The binder covered a surface of the Bacillaceae DNA primase TraC where hydrophobic side chains from helices lie between a pair of strands and a loop bearing an arginine. It was a minibinder of 64 residues, with two helices joined by a loop. All structures and outcomes described here were computed, and none was measured in an experiment.

Target sequence: MSKKIYEMITNQIIEKLEQGVIPWRKPWVNGIPVNWKTQKPYRGINTMLLDGGEYATFKQIKEAGGKVKKGEKSHIVVFWKMIKVEDEKKEEEKNIPLLRYYRVFDVGSQVEGLETKRTYEIFDHDPIEEAEKIKKEYFNGPSYSFQSGRAYYVPFEDRVNVPPKKDFPNVHEYYSTLFHEMIVRP

Starting binder: MSFKEKLRRLVSKTTAPVLEFEERRFESGSPISRAEEYKYLASIFKQLLKDIKKLKKEEEKEKQ

Predicted complex (target, then binder):
């Protein structure tokens, strides 16, 4: 039953890897996909299946007056549902979780006629600004150097090296690298 | 076995434990914090990345 959904999950992750997207290297903030209608964030494996954005089903899009752009490919999301099954060998009824899926589209990039609902008032400060605050307030934080090449930690000096911001095409990758080195420090 | 088949098997082997964990969480009704969930997922997929790099290195040696 769930074998097809496991295959679909595998295929979607492989597709992202082939595109050069590394799902587990998300920006420090707001890389979490959300349901467009409810604004609730997706959890679990769905955060690896989806990029950041707001996602709606075809039905939700149509009901809201929007239209999926021609040629756009849906994404899957998965969820668990309890179902009752009869175990004839044991002559009893049992509840088992069943993995289910549905297809969604990124409203911001794949849909015409709808707007993302954005929660910018909840995030008054720049995610980069919050990252700098966390770095500054990190108790017993290391010293820093910004030499090009590689990110690394020097235990003898209690020093973290991260390439300078100019070396990163996306400044969010700079902060992600920086916090990774801070977290893995002994 | 081809590189593509090896990659598929590796990805499938990584996702199965995540789905088993989510199944147990769903059955128990016990919420896990977003931070704890992220640490768990990041750990598992960080290992996947290491394994993919190793697989690519092995593939390159076989072509030489």
């Amino acid at each position: 039953m769930s074998k097809k959904i496991y295959e679909m999950i595998t295929n979607q992750i492989i597709e992202k890897l082939e595109q050069g997207v590394i799902p587990w290297r998300k920006p420090w903030v707001n890389g979490i996909p959300v349901n467009w209608k409810t604004q609730k964030p997706y959890r679990g494996i769905n955060t690896m299946l989806l990029d950041g954005g707001e996602y709606a089903t075809f039905k939700q899009i149509k009901e809201a007056g929007g239209k999926v752009k021609k040629g756009e490919k849906s994404h899957i999301v998965v969820f668990w549902k309890m179902i009752k099954v009869e175990d004839e060998k044991k002559e009893e009824e049992k509840n088992i979780p069943l993995l289910r899926y549905y297809r969604v589209f990124d409203v911001g990039s794949q849909v015409e006629g709808l707007e993302t609902k954005r929660t910018y008032e909840i995030f008054d400060h720049d995610p980069i600004e919050e990252a700098e605050k966390i770095k500054k307030e990190y108790f017993n934080g290391p010293s820093y150097s910004f030499q090009s090449g590689r990110a690394y930690y020097v235990p003898f000096e209690d020093r973290v090296n991260v390439p300078p911001k100019k070396d990163f095409p996306n400044v969010h990758e700079y902060y992600s690298t920086l916090f990774h080195e801070m977290i893995v420090r002994p | 076995m081809s590189f593509k088949e090896k990659l598929r098997r590796l990805v499938s082997k990584t996702t199965a434990p995540v789905l088993e964990f989510e199944e147990r969480r769903f059955e128990s009704g016990s919420p896990i914090s977003r931070a704890e969930e992220y640490k768990y997922l990041a750990s598992i997929f960080k290992q996947l990345l290491k394994d993919i790099k190793k697989l690519k290195k092995e593939e390159e040696k076989e072509k030489q």

Each round mutated the parent, meaning the best design so far, and was judged against it.

## Round 1: Ala42

Methionine in place of Ala42 left predicted binding about the same. The alanine, in the binder's second helix, had no steady partner. Methionine reached the target's His180, but binder Glu37 stopped packing against target Gly44, so gain and loss may have cancelled. The parent was kept.

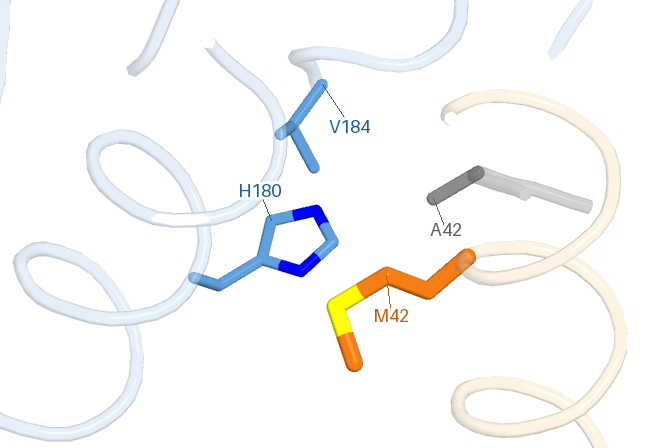
Methionine (orange) in place of Ala42 (gray), with the target's His180 and Val184 (blue). Here and below, any dashes link polar atoms that lie close in one sampled model; the text counts only contacts that most of the models share.

## Round 2: Thr15, Glu22, Glu27 and Leu49

With serine in place of Thr15, lysine in place of Glu22, glutamine in place of Glu27 and valine in place of Leu49, the design came out far behind in the prediction and was discarded.

The variant could not be placed reliably on the target, leaving only the old contacts as evidence. In the first helix, Thr15 had rested on the target's Ile9 and Ile45, and Glu27 on its Pro97; in the second, Leu49 had met its Trp24. Glu22 had lain against target Gly44, Ile45 and Trp80 and hydrogen-bonded to the Ile45 backbone. A lysine side chain cannot accept such a bond, which makes it a plausible cause, although no mutation was isolated.

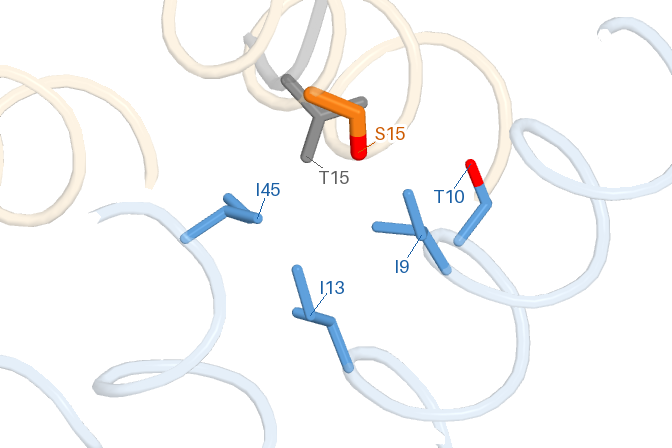
Serine in place of Thr15, overlaid on the parent's pose, with target Ile9, Thr10, Ile13 and Ile45.

## Round 3: Ile52

Methionine in place of Ile52 came out level in the prediction. This second-helix position went from grazing the target's Leu17 to packing against it, while binder Leu19 lost target Leu99. One hydrophobic contact apparently replaced another, and the mutation was not kept.

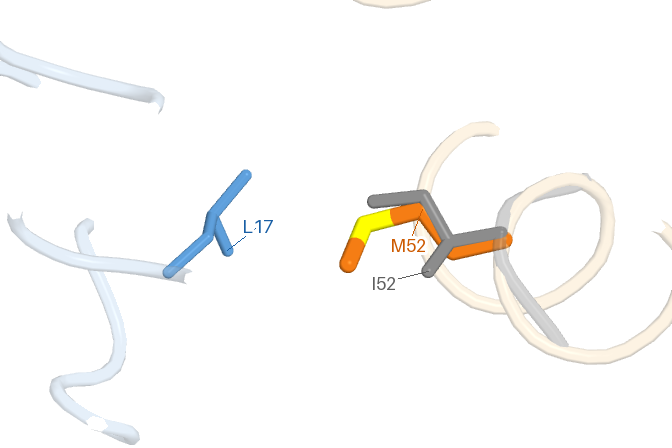
Methionine in place of Ile52 beside target Leu17, with the parent overlaid on the new pose.

## Round 4: Tyr38

With glutamine in place of Tyr38, the design was predicted to bind more tightly and became the parent. The tyrosine, in the second helix, had only brushed the target's Trp24, and glutamine found no steady partner. Elsewhere, binder Leu49 gained target Ile22 and binder Leu19 lost target Leu99. Removing a bulky, little-used ring may have let the helix settle, but the contacts do not clearly explain the gain.

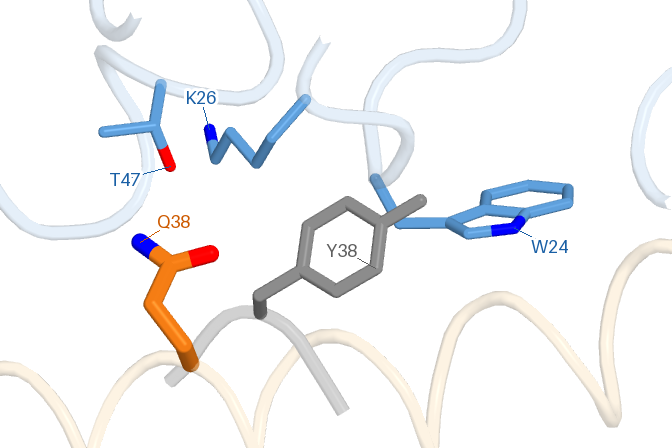
Glutamine in place of Tyr38, with target Trp24, Lys26 and Thr47.

## Round 5: Phe26

Leucine in place of Phe26 made little difference to predicted binding and was set aside. From the first helix, the ring had spanned the target's Trp80, Lys81, Met82 and Pro97; leucine held only Trp80 and Pro97. Binder Glu22 also stopped packing against target Gly44 and Ile45. However, Trp80 gained a hydrogen bond from Glu22 and contact with binder Leu19, which may have compensated.

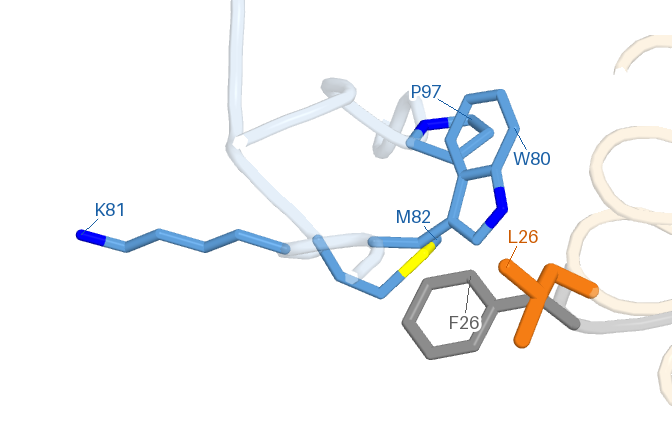
Leucine in place of Phe26, with target Trp80, Lys81, Met82 and Pro97.

## Round 6: Phe26 again

Isoleucine in place of Phe26 matched the parent in the prediction and was not adopted. It retained the target's Trp80 and Met82, and binder Leu19 again reached Trp80. Together, the two substitutions suggested that a sizeable hydrophobic side chain sufficed against these strands, even without an aromatic ring.

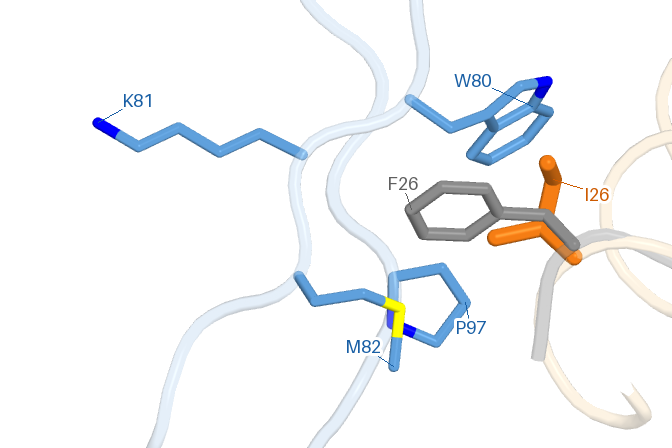
Isoleucine in place of Phe26, with target Trp80, Lys81, Met82 and Pro97.

## Round 7: Glu23

With asparagine in place of Glu23, the modelled interface neither improved nor deteriorated, and the parent stayed. Both first-helix side chains lay against the target's Trp80 and Pro97, so the negative charge seemed dispensable. Target Ile45 meanwhile exchanged contact with binder Thr15 for contact with binder Phe45.

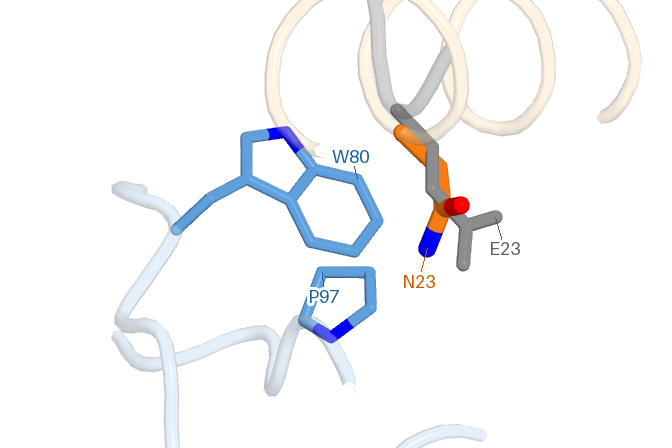
Asparagine in place of Glu23, with target Trp80 and Pro97.

## Round 8: Lys53

Glutamine in place of Lys53 left the expected affinity essentially unchanged. The lysine, late in the second helix, had skimmed the target's Arg185, whereas glutamine made no lasting contact. Any repulsion between the two positive charges was probably too weak to matter. The mutation was dropped.

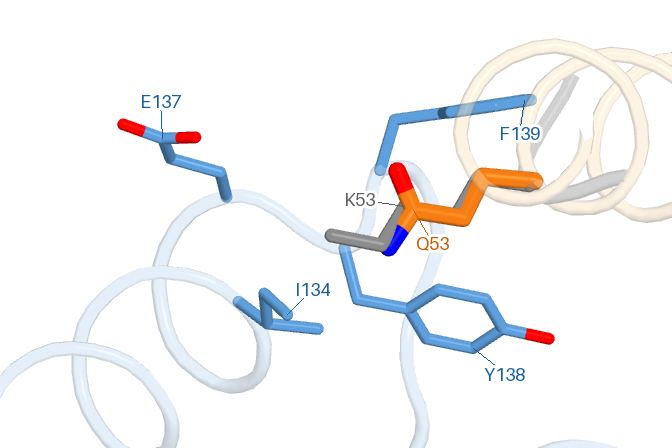
Glutamine in place of Lys53, with target Ile134, Glu137, Tyr138 and Phe139 and the parent overlaid on the new pose.

## Round 9: Arg34

Tyrosine in place of Arg34 improved the modelled interface and was carried forward. At the start of the second helix, the arginine had packed against the target's Pro41 and Arg43, bringing two positive charges together. Tyrosine kept the Arg43 contact with a neutral ring, which probably relieved the repulsion.

The binder's Gln38, introduced earlier, now touched and hydrogen-bonded to target Thr47, which may also have helped. Binder Leu19 regained target Leu99, while binder Thr15 lost target Ile45.

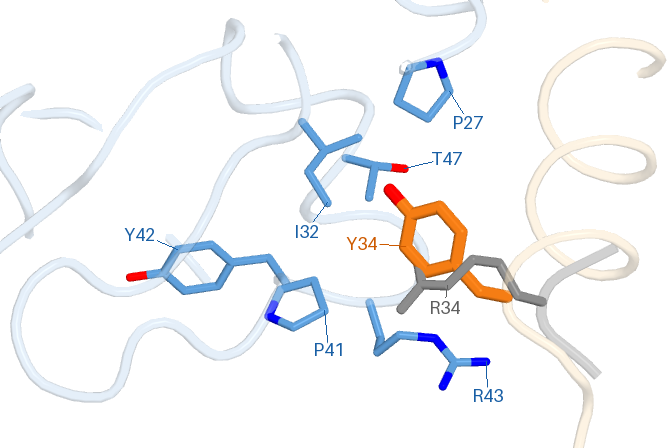
Tyrosine in place of Arg34, with target residues including Pro41, Arg43 and Thr47.

## Round 10: Glu23 again

Arginine in place of Glu23 was predicted to bind about as tightly as the parent, which was retained. Contact with the target's Trp80 and Pro97 survived the charge reversal, although binder Glu22 slipped off Trp80. Position 23 seemed to pack through the body of its side chain, whatever the charge at the tip.

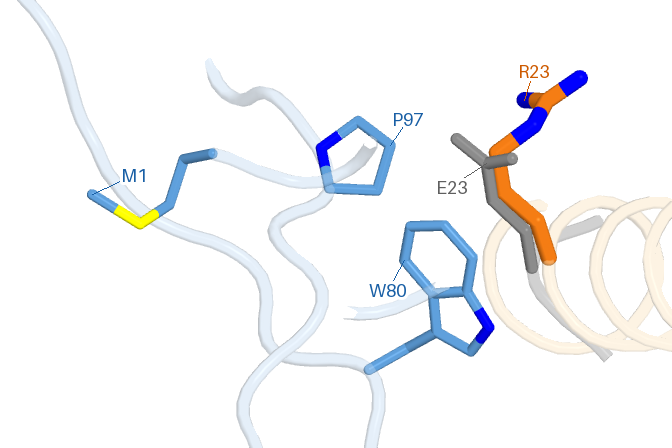
Arginine in place of Glu23, with target Met1, Trp80 and Pro97.

## Round 11: Lys46

Asparagine in place of Lys46 produced a tie in the prediction and was not kept. Both residues made only glancing contact from the second helix to the target's Trp24, so there was presumably little to gain or lose.

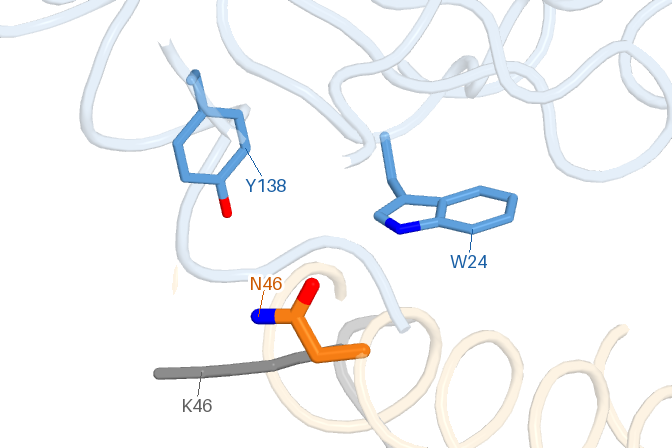
Asparagine in place of Lys46, with target Trp24 and Tyr138.

## Round 12: Ala35

Glutamate in place of Ala35 had no appreciable effect on computed binding. Neither residue engaged the target steadily from this second-helix position, and binder Leu19 lost target Leu99 at no evident cost. The parent remained.

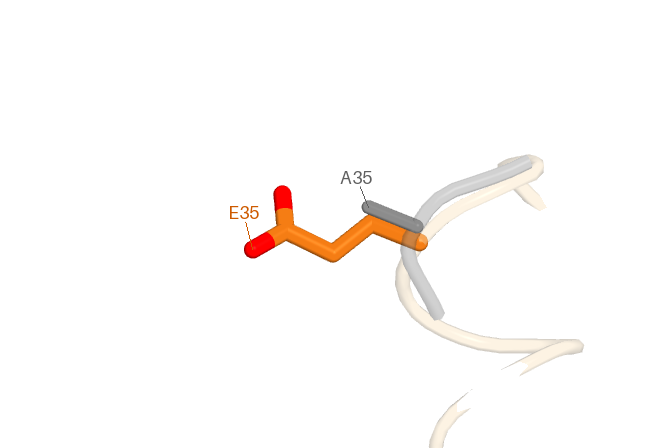
Glutamate in place of Ala35, with no target residue near enough to draw.

## Round 13: Glu23, Ala35, Tyr40 and Leu49

This round combined arginine in place of Glu23, glutamate in place of Ala35, asparagine in place of Tyr40 and glycine in place of Leu49. The design came out ahead in the prediction, and all four mutations passed into the new parent.

Arg23 still lay against the target's Trp80 and Pro97. In the second helix, positions 35 and 40 had no steady partners before or after, and Gly49 scarcely reached target Trp24, against which leucine had packed. The binder's Leu19, Glu22 and Ile52 lost target Ile45, Trp80 and Leu17, respectively.

These contacts do not explain the improvement. Arg23 and Glu35 had each been neutral alone, which pointed to Asn40, Gly49 or a combined effect without distinguishing among them.

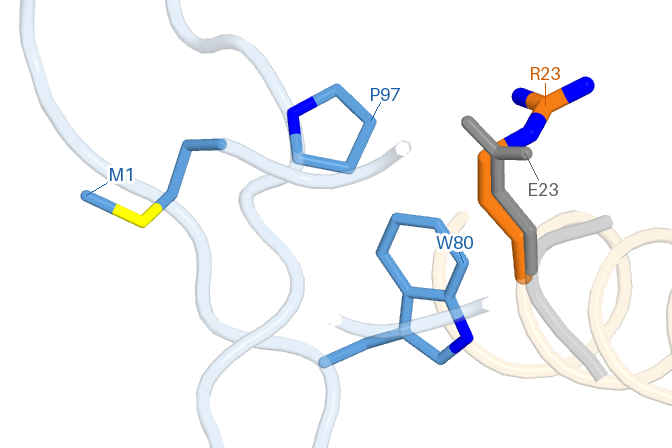
Arginine in place of Glu23, shown with target Met1, Trp80 and Pro97.

## Round 14: Val11, Glu27, Ser33 and Phe45

A design with threonine in place of Val11, leucine in place of Glu27, asparagine in place of Ser33 and valine in place of Phe45 was expected to be a far weaker binder and was rejected.

In the first helix, Thr11 kept the target's Thr10, Ile13 and Ile14, though it brought a hydroxyl to a largely nonpolar patch, and Leu27 kept its Pro97. In the loop, Asn33 lost the backbone hydrogen bond to target Arg43. Phe45 had reached from the second helix to target Ile13, Trp24, Ile45 and Met48, whereas valine met only Pro23 and Met48.

The binder's Thr15, Ala16 and Arg23 also lost target Ile9, Tyr6 and Pro97, respectively, although its Leu19 regained target Ile45. An underfilled hydrophobic site around Val45 was a likely contributor, but the mutations were not tested separately.

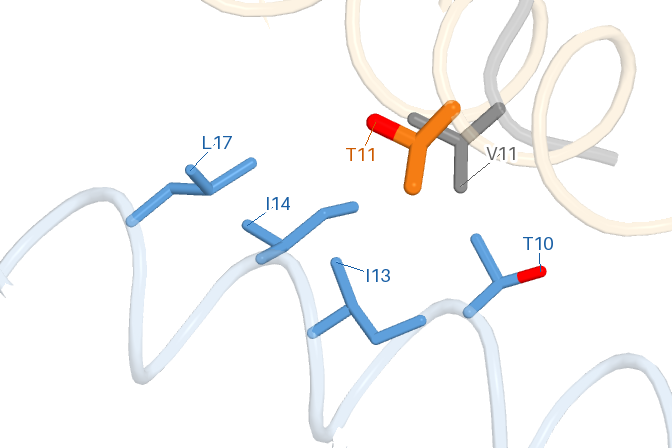
Threonine in place of Val11, with target Thr10, Ile13, Ile14 and Leu17.

## Round 15: Ser12, Arg23, Phe26 and Glu37

With alanine in place of Ser12, methionine in place of Arg23, alanine in place of Phe26 and serine in place of Glu37, the modelled interface deteriorated, and the parent stood.

In the first helix, position 12 still only grazed target Thr10, and Met23 kept target Trp80 and Pro97, but Ala26 hardly reached Trp80 and Met82. In the second helix, Ser37 preserved the hydrogen bond to the target's Gly44 backbone but gave up glutamate's packing and its salt bridge to Arg43. That arginine also lost binder Ser33 and Tyr34, the latter shifting to target Pro41. Poorer cover of either the strands or Arg43 could account for the decline.

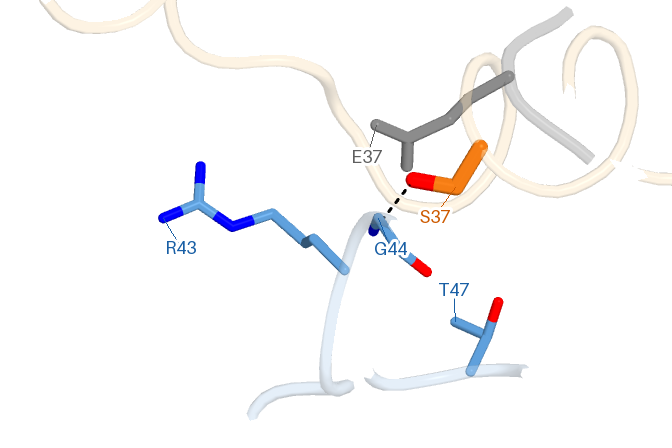
Serine in place of Glu37, with target Arg43, Gly44 and Thr47.

## What the predictions favor

The best design came from round 13 and was predicted to bind far more tightly than the starting binder. It carried Arg23, Tyr34, Glu35, Gln38, Asn40 and Gly49.

Final binder: MSFKEKLRRLVSKTTAPVLEFERRRFESGSPISYEEEQKNLASIFKQLGKDIKKLKKEEEKEKQ

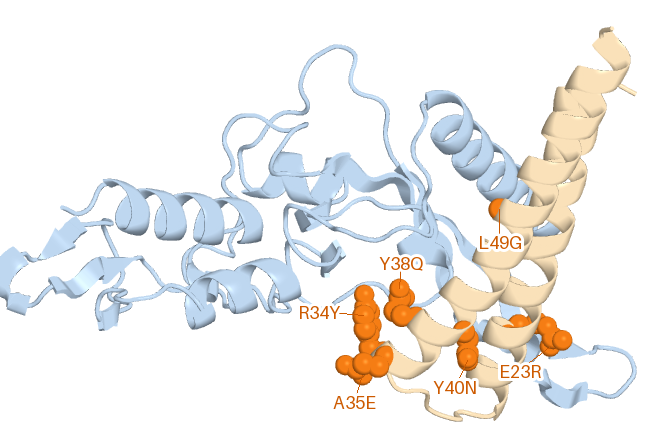
The final complex, with the target pale blue, the binder pale orange and side chains that differ from the start as orange spheres.

The predictions favored a hydrophobic core, with binder Val11, Val18 and Leu19 covering the target's Tyr6, Ile9, Ile13, Ile14 and Ile45, binder Leu41 on its Met48, and the large ring of Phe45 reaching its Ile13 and Trp24. Against target Trp80, binder position 26 accepted phenylalanine, leucine or isoleucine, while position 23 tolerated either charge or none.

Around target Arg43, they favored glutamate at binder position 37 for the salt bridge, neutral tyrosine over arginine at 34, and glutamine over tyrosine at 38, beside target Thr47. Binder Glu22 supplied a hydrogen bond to the nearby target backbone.

The clearest feature to avoid was a positive charge next to Arg43. Lysine at binder position 22 and small side chains at 26, 37 or 45 also looked unfavorable, although that evidence came only from combined mutations.